Editing an antibody Fv against an actinomycete acyl carrier protein

Target, an acyl carrier protein from Actinomycetes: MNQTQQPSPSRTDGTDGPAGGHPAGGRPTAGAVTGWVLAFLAELLDVSPDEIDPATPLDELGVDSATVLVMCAGLAAEFGIPVRPRDVLDHFTADAVGEHLSAPLPAGV

Starting Fv: VH: EVTLKESGPALVKPTQTLTLTCTFSGFSLTTKDIDVGWIRQPPGKALEWLANIHYNDKKYYNPSLKNRLTISKDTSKNQVVLTMTNMDPVDTATYYCAREDRTAFDVWGQGTMVTVSS VL: DIQMTQSPSSLSASVGDRVTITCLASEDISYVLAWYQQKPGKAPKLLIYAASSLQSGVPSRFSGSGSGTDYTLTISSLQPEDFATYYCQQLYLEPYTFGGGTKVEIK

Here is the predicted structure of the unmutated complex.
Amino acid sequence: MNQTQQPSPSRTDGTDGPAGGHPAGGRPTAGAVTGWVLAFLAELLDVSPDEIDPATPLDELGVDSATVLVMCAGLAAEFGIPVRPRDVLDHFTADAVGEHLSAPLPAGV
Amino acid sequence: EVTLKESGPALVKPTQTLTLTCTFSGFSLTTKDIDVGWIRQPPGKALEWLANIHYNDKKYYNPSLKNRLTISKDTSKNQVVLTMTNMDPVDTATYYCAREDRTAFDVWGQGTMVTVSS
Amino acid sequence: DIQMTQSPSSLSASVGDRVTITCLASEDISYVLAWYQQKPGKAPKLLIYAASSLQSGVPSRFSGSGSGTDYTLTISSLQPEDFATYYCQQLYLEPYTFGGGTKVEIK
């Protein structure tokens, strides 16, 4: 089941554990994450996503600390992955967030 | 095999500065999105996070201790150093270094006991 | 600071019992939660990352669940080697706070 708005994601393909929750194995693509961030910014700025340079620092686009928290919640809900404010603040463009959140997590030994 | 090991003094007097070194192997702190962090545990008490250093040299400190802590790295030696100023008997604890991979501390050192007393 | 309230603080159980430990975060931590096992005199060992993902080499009787502020570690059939203290930790916002721990003791 896919949804066109930014609600909770529906993830039921084989990566769910028996106890529930959002497994790490179903990582999104960088393009999907960047696209979501651009759509979020487009809504914030009342423009088309195509008008936003994905390399522009997010603070130049009106993203402050409160907005970062909203972005983290939206990204986590959309992609079913853990997202923390540091993931946005340390990668402070739409492209950088996309690259960062799409990277696989290293397995511990 | 990933390993980390803490080294430093076992005994420190009040007001002195503690310096701890984490020496690690099996990974490099030039690997993208890897942190090394410090966690302490007073005897019989819960764990307390102190600081992290990121592969790109960004540093994160527990705000309650920020003015007392300095974290640094030497990537050529595979070492991370924590300095904690103005030690007090309440700082008596086992100090651990550990690797963090964005979601958890996945590999820990064995810990080093630091006692602060006159 | 995000407070992590872990319960119970201790429990007694028999081999084969199902054990449930909970952590309540004072604000939404968006699945950025880890569970650790610690035996006396030893460093913590990671069991679960990202709320529900099992760390490599950890037995499948351990599982994690939850979302938002409420998270749970479950041991489906307790084994003798599982008697230890368990900690949750949020890594959502600095400081990366731990729960107070749950000591699991043999009955």

Numbering runs sequentially along each chain, not by an antibody scheme. The starting site centres on target Arg84 and Arg86, which pair with acidic heavy-chain residues. Target Pro82 and Pro85 rest against the light chain, while target Asp90, His100 and Leu105 meet the heavy chain. All structures and outcomes here reflect how a prediction model sees the interface, and none is a laboratory measurement.

1. Light Y92N is expected to reduce affinity relative to the starting design. In CDR-L3, Tyr92 lies against target Arg84 and Pro85, whereas Asn only grazes them and Val83. A small polar amide probably cannot replace the ring's broad packing surface. Tyr stays.

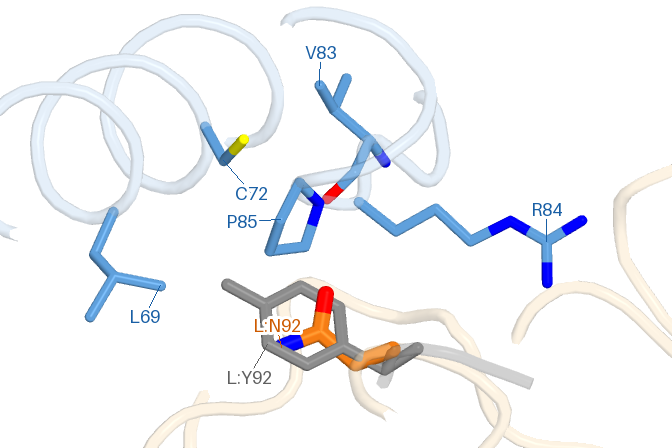
Light Y92N, with the old side chain gray, the new one orange, and target residues including Val83, Arg84 and Pro85 blue. Throughout, dashed lines are the polar contacts of just the one model drawn; some don't hold up in repeat predictions, and the text doesn't count them.

2. Heavy Y60F leaves predicted affinity about the same. Without its hydroxyl, this CDR-H2 residue loses its hydrogen bonds to target Arg86 and Asp90, though the ring still leans on Arg86. A new salt bridge from light Glu94 to that arginine may compensate. The edit is not kept.

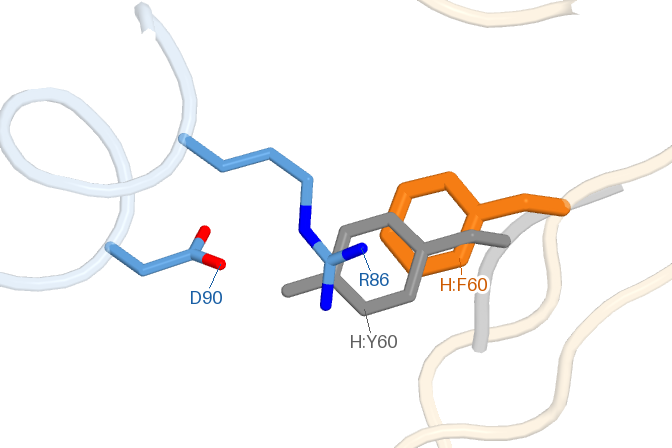
Heavy Y60F beside target Arg86 and Asp90.

3. With light Y31L, computed binding goes up. Tyr31 in CDR-L1 has no consistent contact, but Leu settles against target Ala76, Gly80, Ile81 and Pro82. The pose shifts: light Ser30 forms a backbone-to-backbone hydrogen bond with target Val83, light Val32 meets the same valine, and light Tyr92 reaches target Leu69, while some heavy-chain contacts drop away. The branched aliphatic side chain seems to fit this nonpolar patch and draw its neighbours in. This design becomes the current lead.

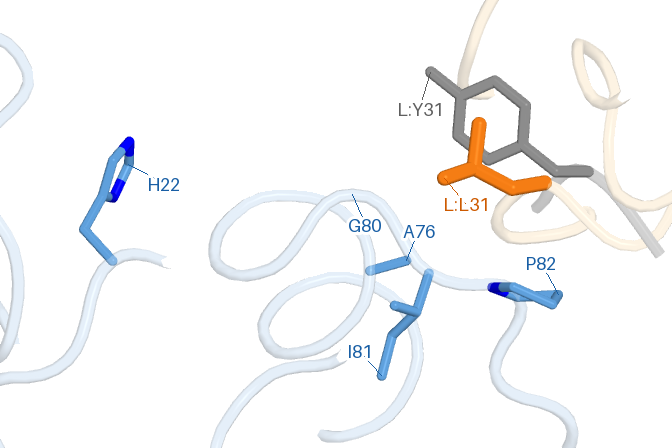
Light Y31L with target Ala76, Gly80, Ile81 and Pro82.

4. The modelled interface deteriorates with light V32L. In CDR-L1, Val32 touches target Pro82, Val83 and Arg84, and Leu retains only Pro82. Light Ser30 also loses its backbone bond to target Val83, and light Leu31 leaves target Gly80. The longer side chain probably props the loop away from the surface, and Val stays.

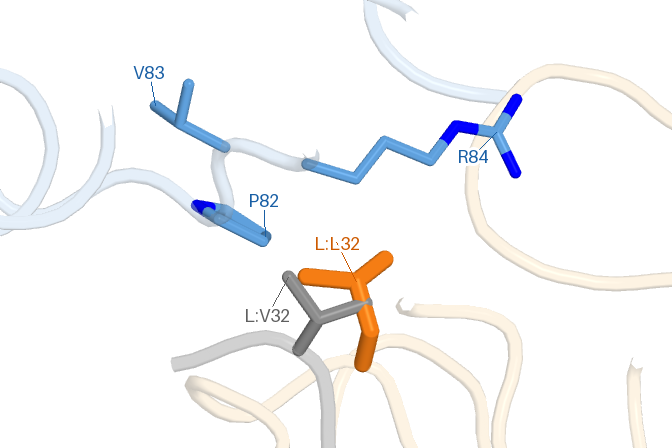
Light V32L next to target Pro82, Val83 and Arg84.

5. Light Q55W makes little difference to computed binding. Gln55 in CDR-L2 just brushes target Val109, and Trp rests on target Ala107 instead. Both belong to the C-terminal tail, where extra packing may be worth little. The current lead is unchanged.

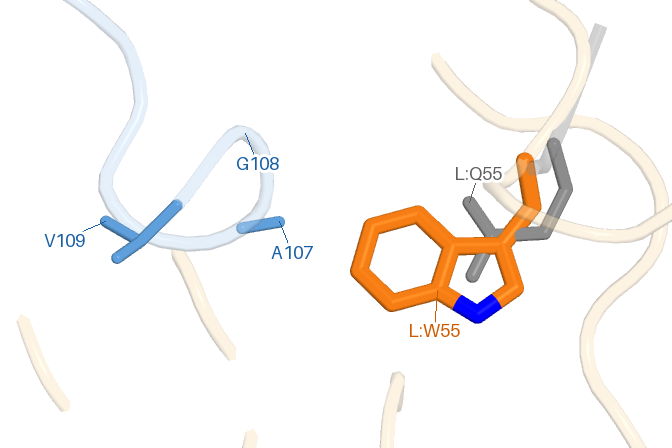
Light Q55W near target Ala107, Gly108 and Val109.

6. Predicted affinity is higher with light Y92F. The ring has the same target partners before and after: Leu69, Cys72, Val83, Arg84 and Pro85. The gain appears at light Ser30, which now touches target Cys72 and hydrogen-bonds to the backbone of target Ala73. Removing a hydroxyl from mostly nonpolar surroundings may let both loops seat more closely. The edit joins light Y31L in the current lead.

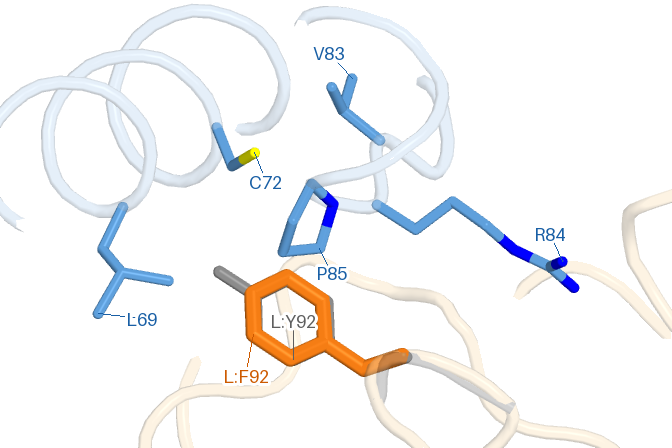
Light Y92F among target Leu69, Cys72, Val83, Arg84 and Pro85.

7. Computed binding holds steady with heavy D35E. Either acid at this CDR-H1 position forms a salt bridge with target Arg86, so the flexible arginine apparently accommodates the extra methylene. Asp stays.

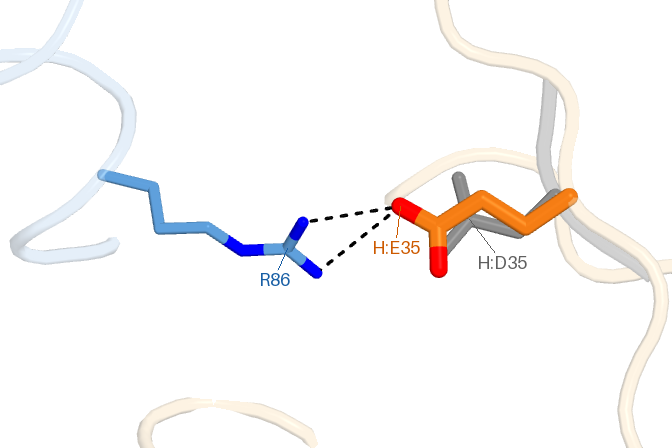
Heavy D35E and target Arg86.

8. Heavy T103V is expected to leave affinity much as it is. Replacing a hydroxyl with a methyl in CDR-H3 preserves the contact with target Leu105 and adds target Pro82. That added packing seems too modest to matter, and the edit is dropped.

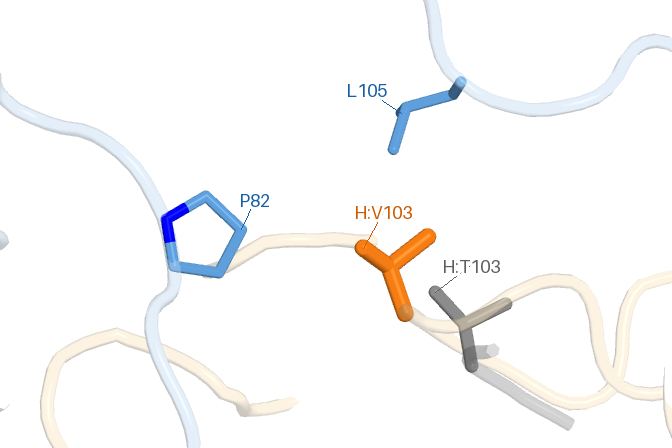
Heavy T103V with target Pro82 and Leu105.

9. After heavy Y60S, predicted affinity is essentially unchanged. Ser gives up the tyrosine's hydrogen bond and packing with target Arg86, and heavy Glu100 loses its salt bridge to that residue. Heavy His54 now lies against the arginine, perhaps compensating. Together with step 2, this suggests that neither the hydroxyl nor the ring is essential. The current lead keeps Tyr.

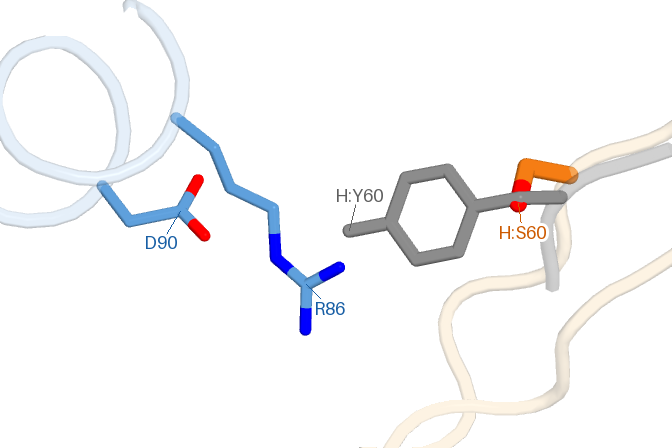
Heavy Y60S near target Arg86 and Asp90.

10. Heavy E100D sends computed binding down. From CDR-H3, Glu100 forms salt bridges with target Arg84 and Arg86, while the shorter Asp reaches only Arg84. Light Leu31 also parts from target Pro82, and heavy Arg102 ends up near the like charge of target Arg27. Shorter reach is a plausible cause, but step 9 loses the Arg86 bridge without penalty, so these wider changes may share the blame. Glu stays.

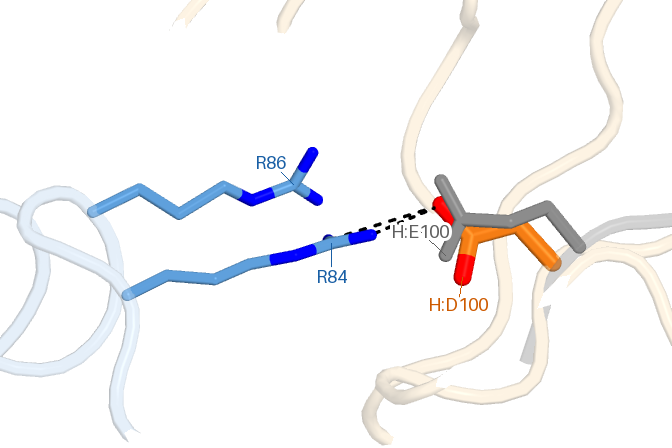
Heavy E100D with target Arg84 and Arg86.

11. Light L91W is expected to reduce affinity sharply. This CDR-L3 residue hydrogen-bonds to target Arg84 through its backbone, and Trp preserves that bond. Elsewhere, light Phe92 loses target Val83 and light Tyr49 loses target Leu105. The contacts hardly explain so large a drop, though the bulky indole may distort the surrounding loops. Leu is retained.

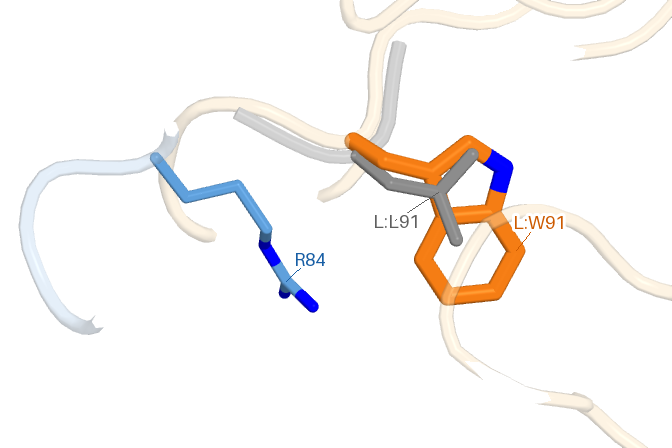
Light L91W beside target Arg84.

12. With light F92W, the modelled interface deteriorates greatly. Trp still meets target Leu69, Arg84 and Pro85 but no longer Cys72 or Val83. Light Ser30 loses the contacts gained in step 6, and the salt bridge from heavy Lys58 to target Asp90 breaks. The site seems sized for a single ring, with Asn too small and polar and Trp too large. Phe stays.

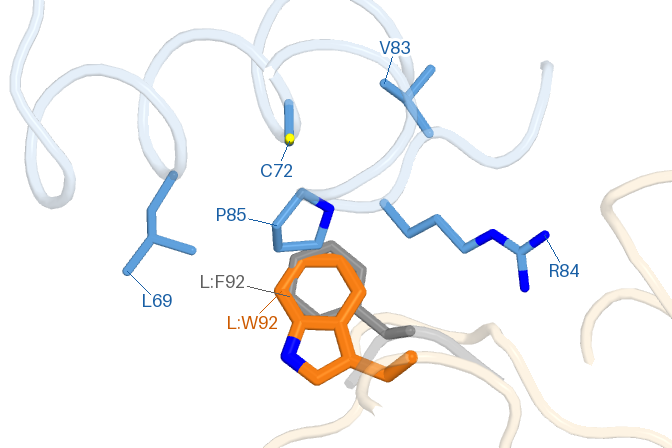
Light F92W among target Leu69, Cys72, Val83, Arg84 and Pro85.

13. Predicted affinity is lower with heavy E100R. The salt bridges to target Arg84 and Arg86 give way to a positive charge close to Arg84, which also loses its hydrogen bond with the light Leu91 backbone. Repulsion in place of attraction is the likely cause. The edit is discarded.

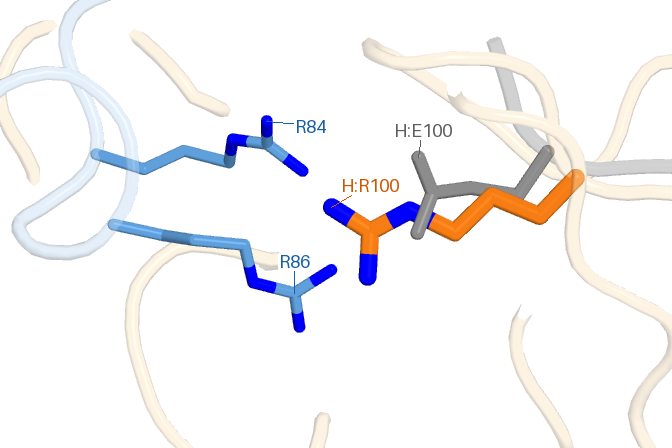
Heavy E100R with target Arg84 and Arg86.

14. Light Y96D leaves computed binding about level. Tyr96 in CDR-L3 hydrogen-bonds to target Arg86, whereas Asp makes no lasting contact despite its complementary charge. The arginine's heavy-chain partners probably make this bond dispensable. The current lead keeps Tyr.

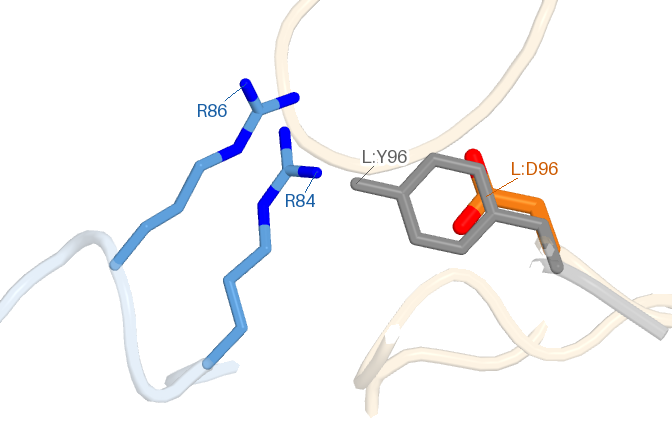
Light Y96D near target Arg84 and Arg86.

15. Computed binding goes down steeply with light S30R. Ser30 in CDR-L1 sits against target Cys72 and hydrogen-bonds to the backbones of Ala73 and Val83. Arg loses those bonds and merely skims target Leu69, Cys72 and Ala73. Next door, light Leu31 comes off target Ala76, Gly80 and Ile81. There appears to be no room for a long charged side chain where the loop approaches so closely, and Ser stays.

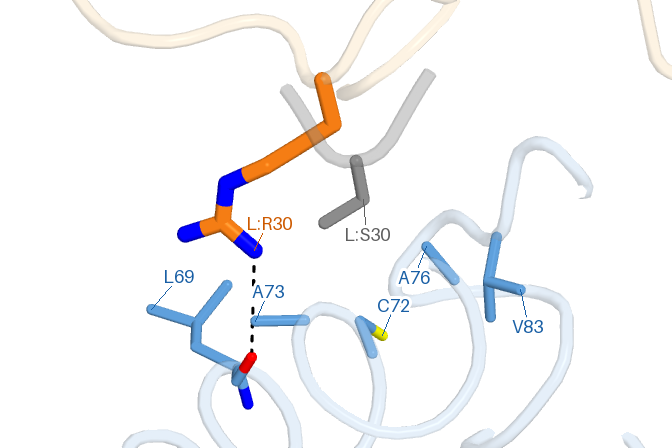
Light S30R with target Leu69, Cys72, Ala73, Ala76 and Val83.

16. Heavy T31E has no appreciable effect on predicted affinity. Neither residue at this CDR-H1 position engages the target consistently, so the added charge presumably finds no partner. The edit is not carried forward.

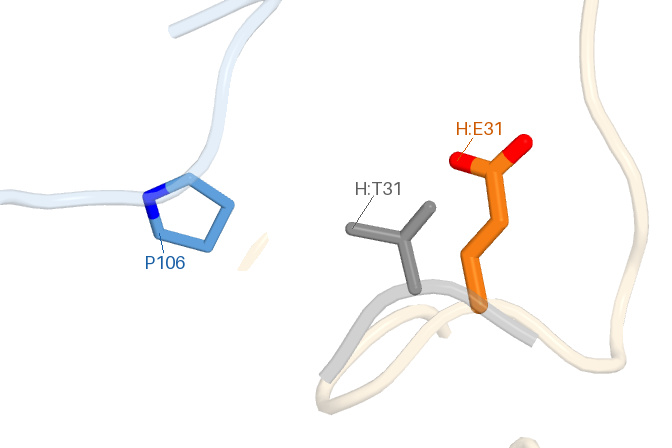
Heavy T31E and target Pro106.

The best design overall is light Y31L+Y92F. Its predicted affinity is far higher than that of the starting Fv, and its interface is modelled with confidence.

Final Fv: VH: EVTLKESGPALVKPTQTLTLTCTFSGFSLTTKDIDVGWIRQPPGKALEWLANIHYNDKKYYNPSLKNRLTISKDTSKNQVVLTMTNMDPVDTATYYCAREDRTAFDVWGQGTMVTVSS VL: DIQMTQSPSSLSASVGDRVTITCLASEDISLVLAWYQQKPGKAPKLLIYAASSLQSGVPSRFSGSGSGTDYTLTISSLQPEDFATYYCQQLFLEPYTFGGGTKVEIK

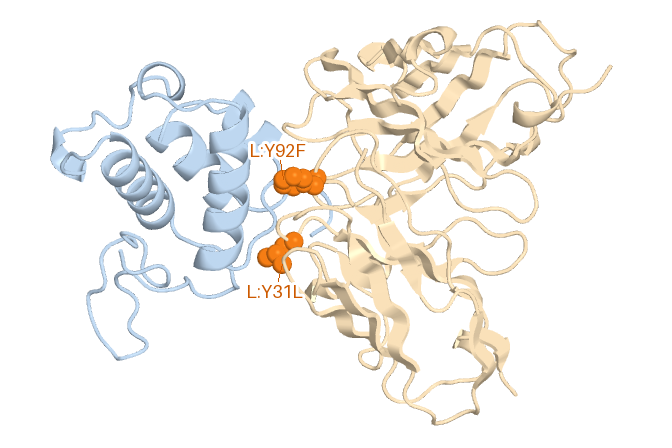
The whole final complex, with the target pale blue, the binder pale orange and the light Y31L+Y92F side chains as orange spheres.

The predictions favor a light chain fitted closely to the largely nonpolar surface formed by target Leu69, Cys72, Ala76 and Gly80 through Pro85. That means Leu rather than Tyr at light 31 and an unadorned phenyl ring at light 92. Their neighbours do best when compact: Ser at light 30 to hydrogen-bond with the target backbone, and Val at light 32 to lie along Pro82 to Arg84. In the heavy chain, the predictions favor acids facing target Arg84 and Arg86, with Glu at position 100 and either Asp or Glu at 35.

Heavy 31, 60 and 103 and light 55 and 96 tolerate the substitutions tried, without predicted gain. The changes to avoid are extra bulk at light 30, 32, 91 or 92, and a shorter or positively charged side chain at heavy 100.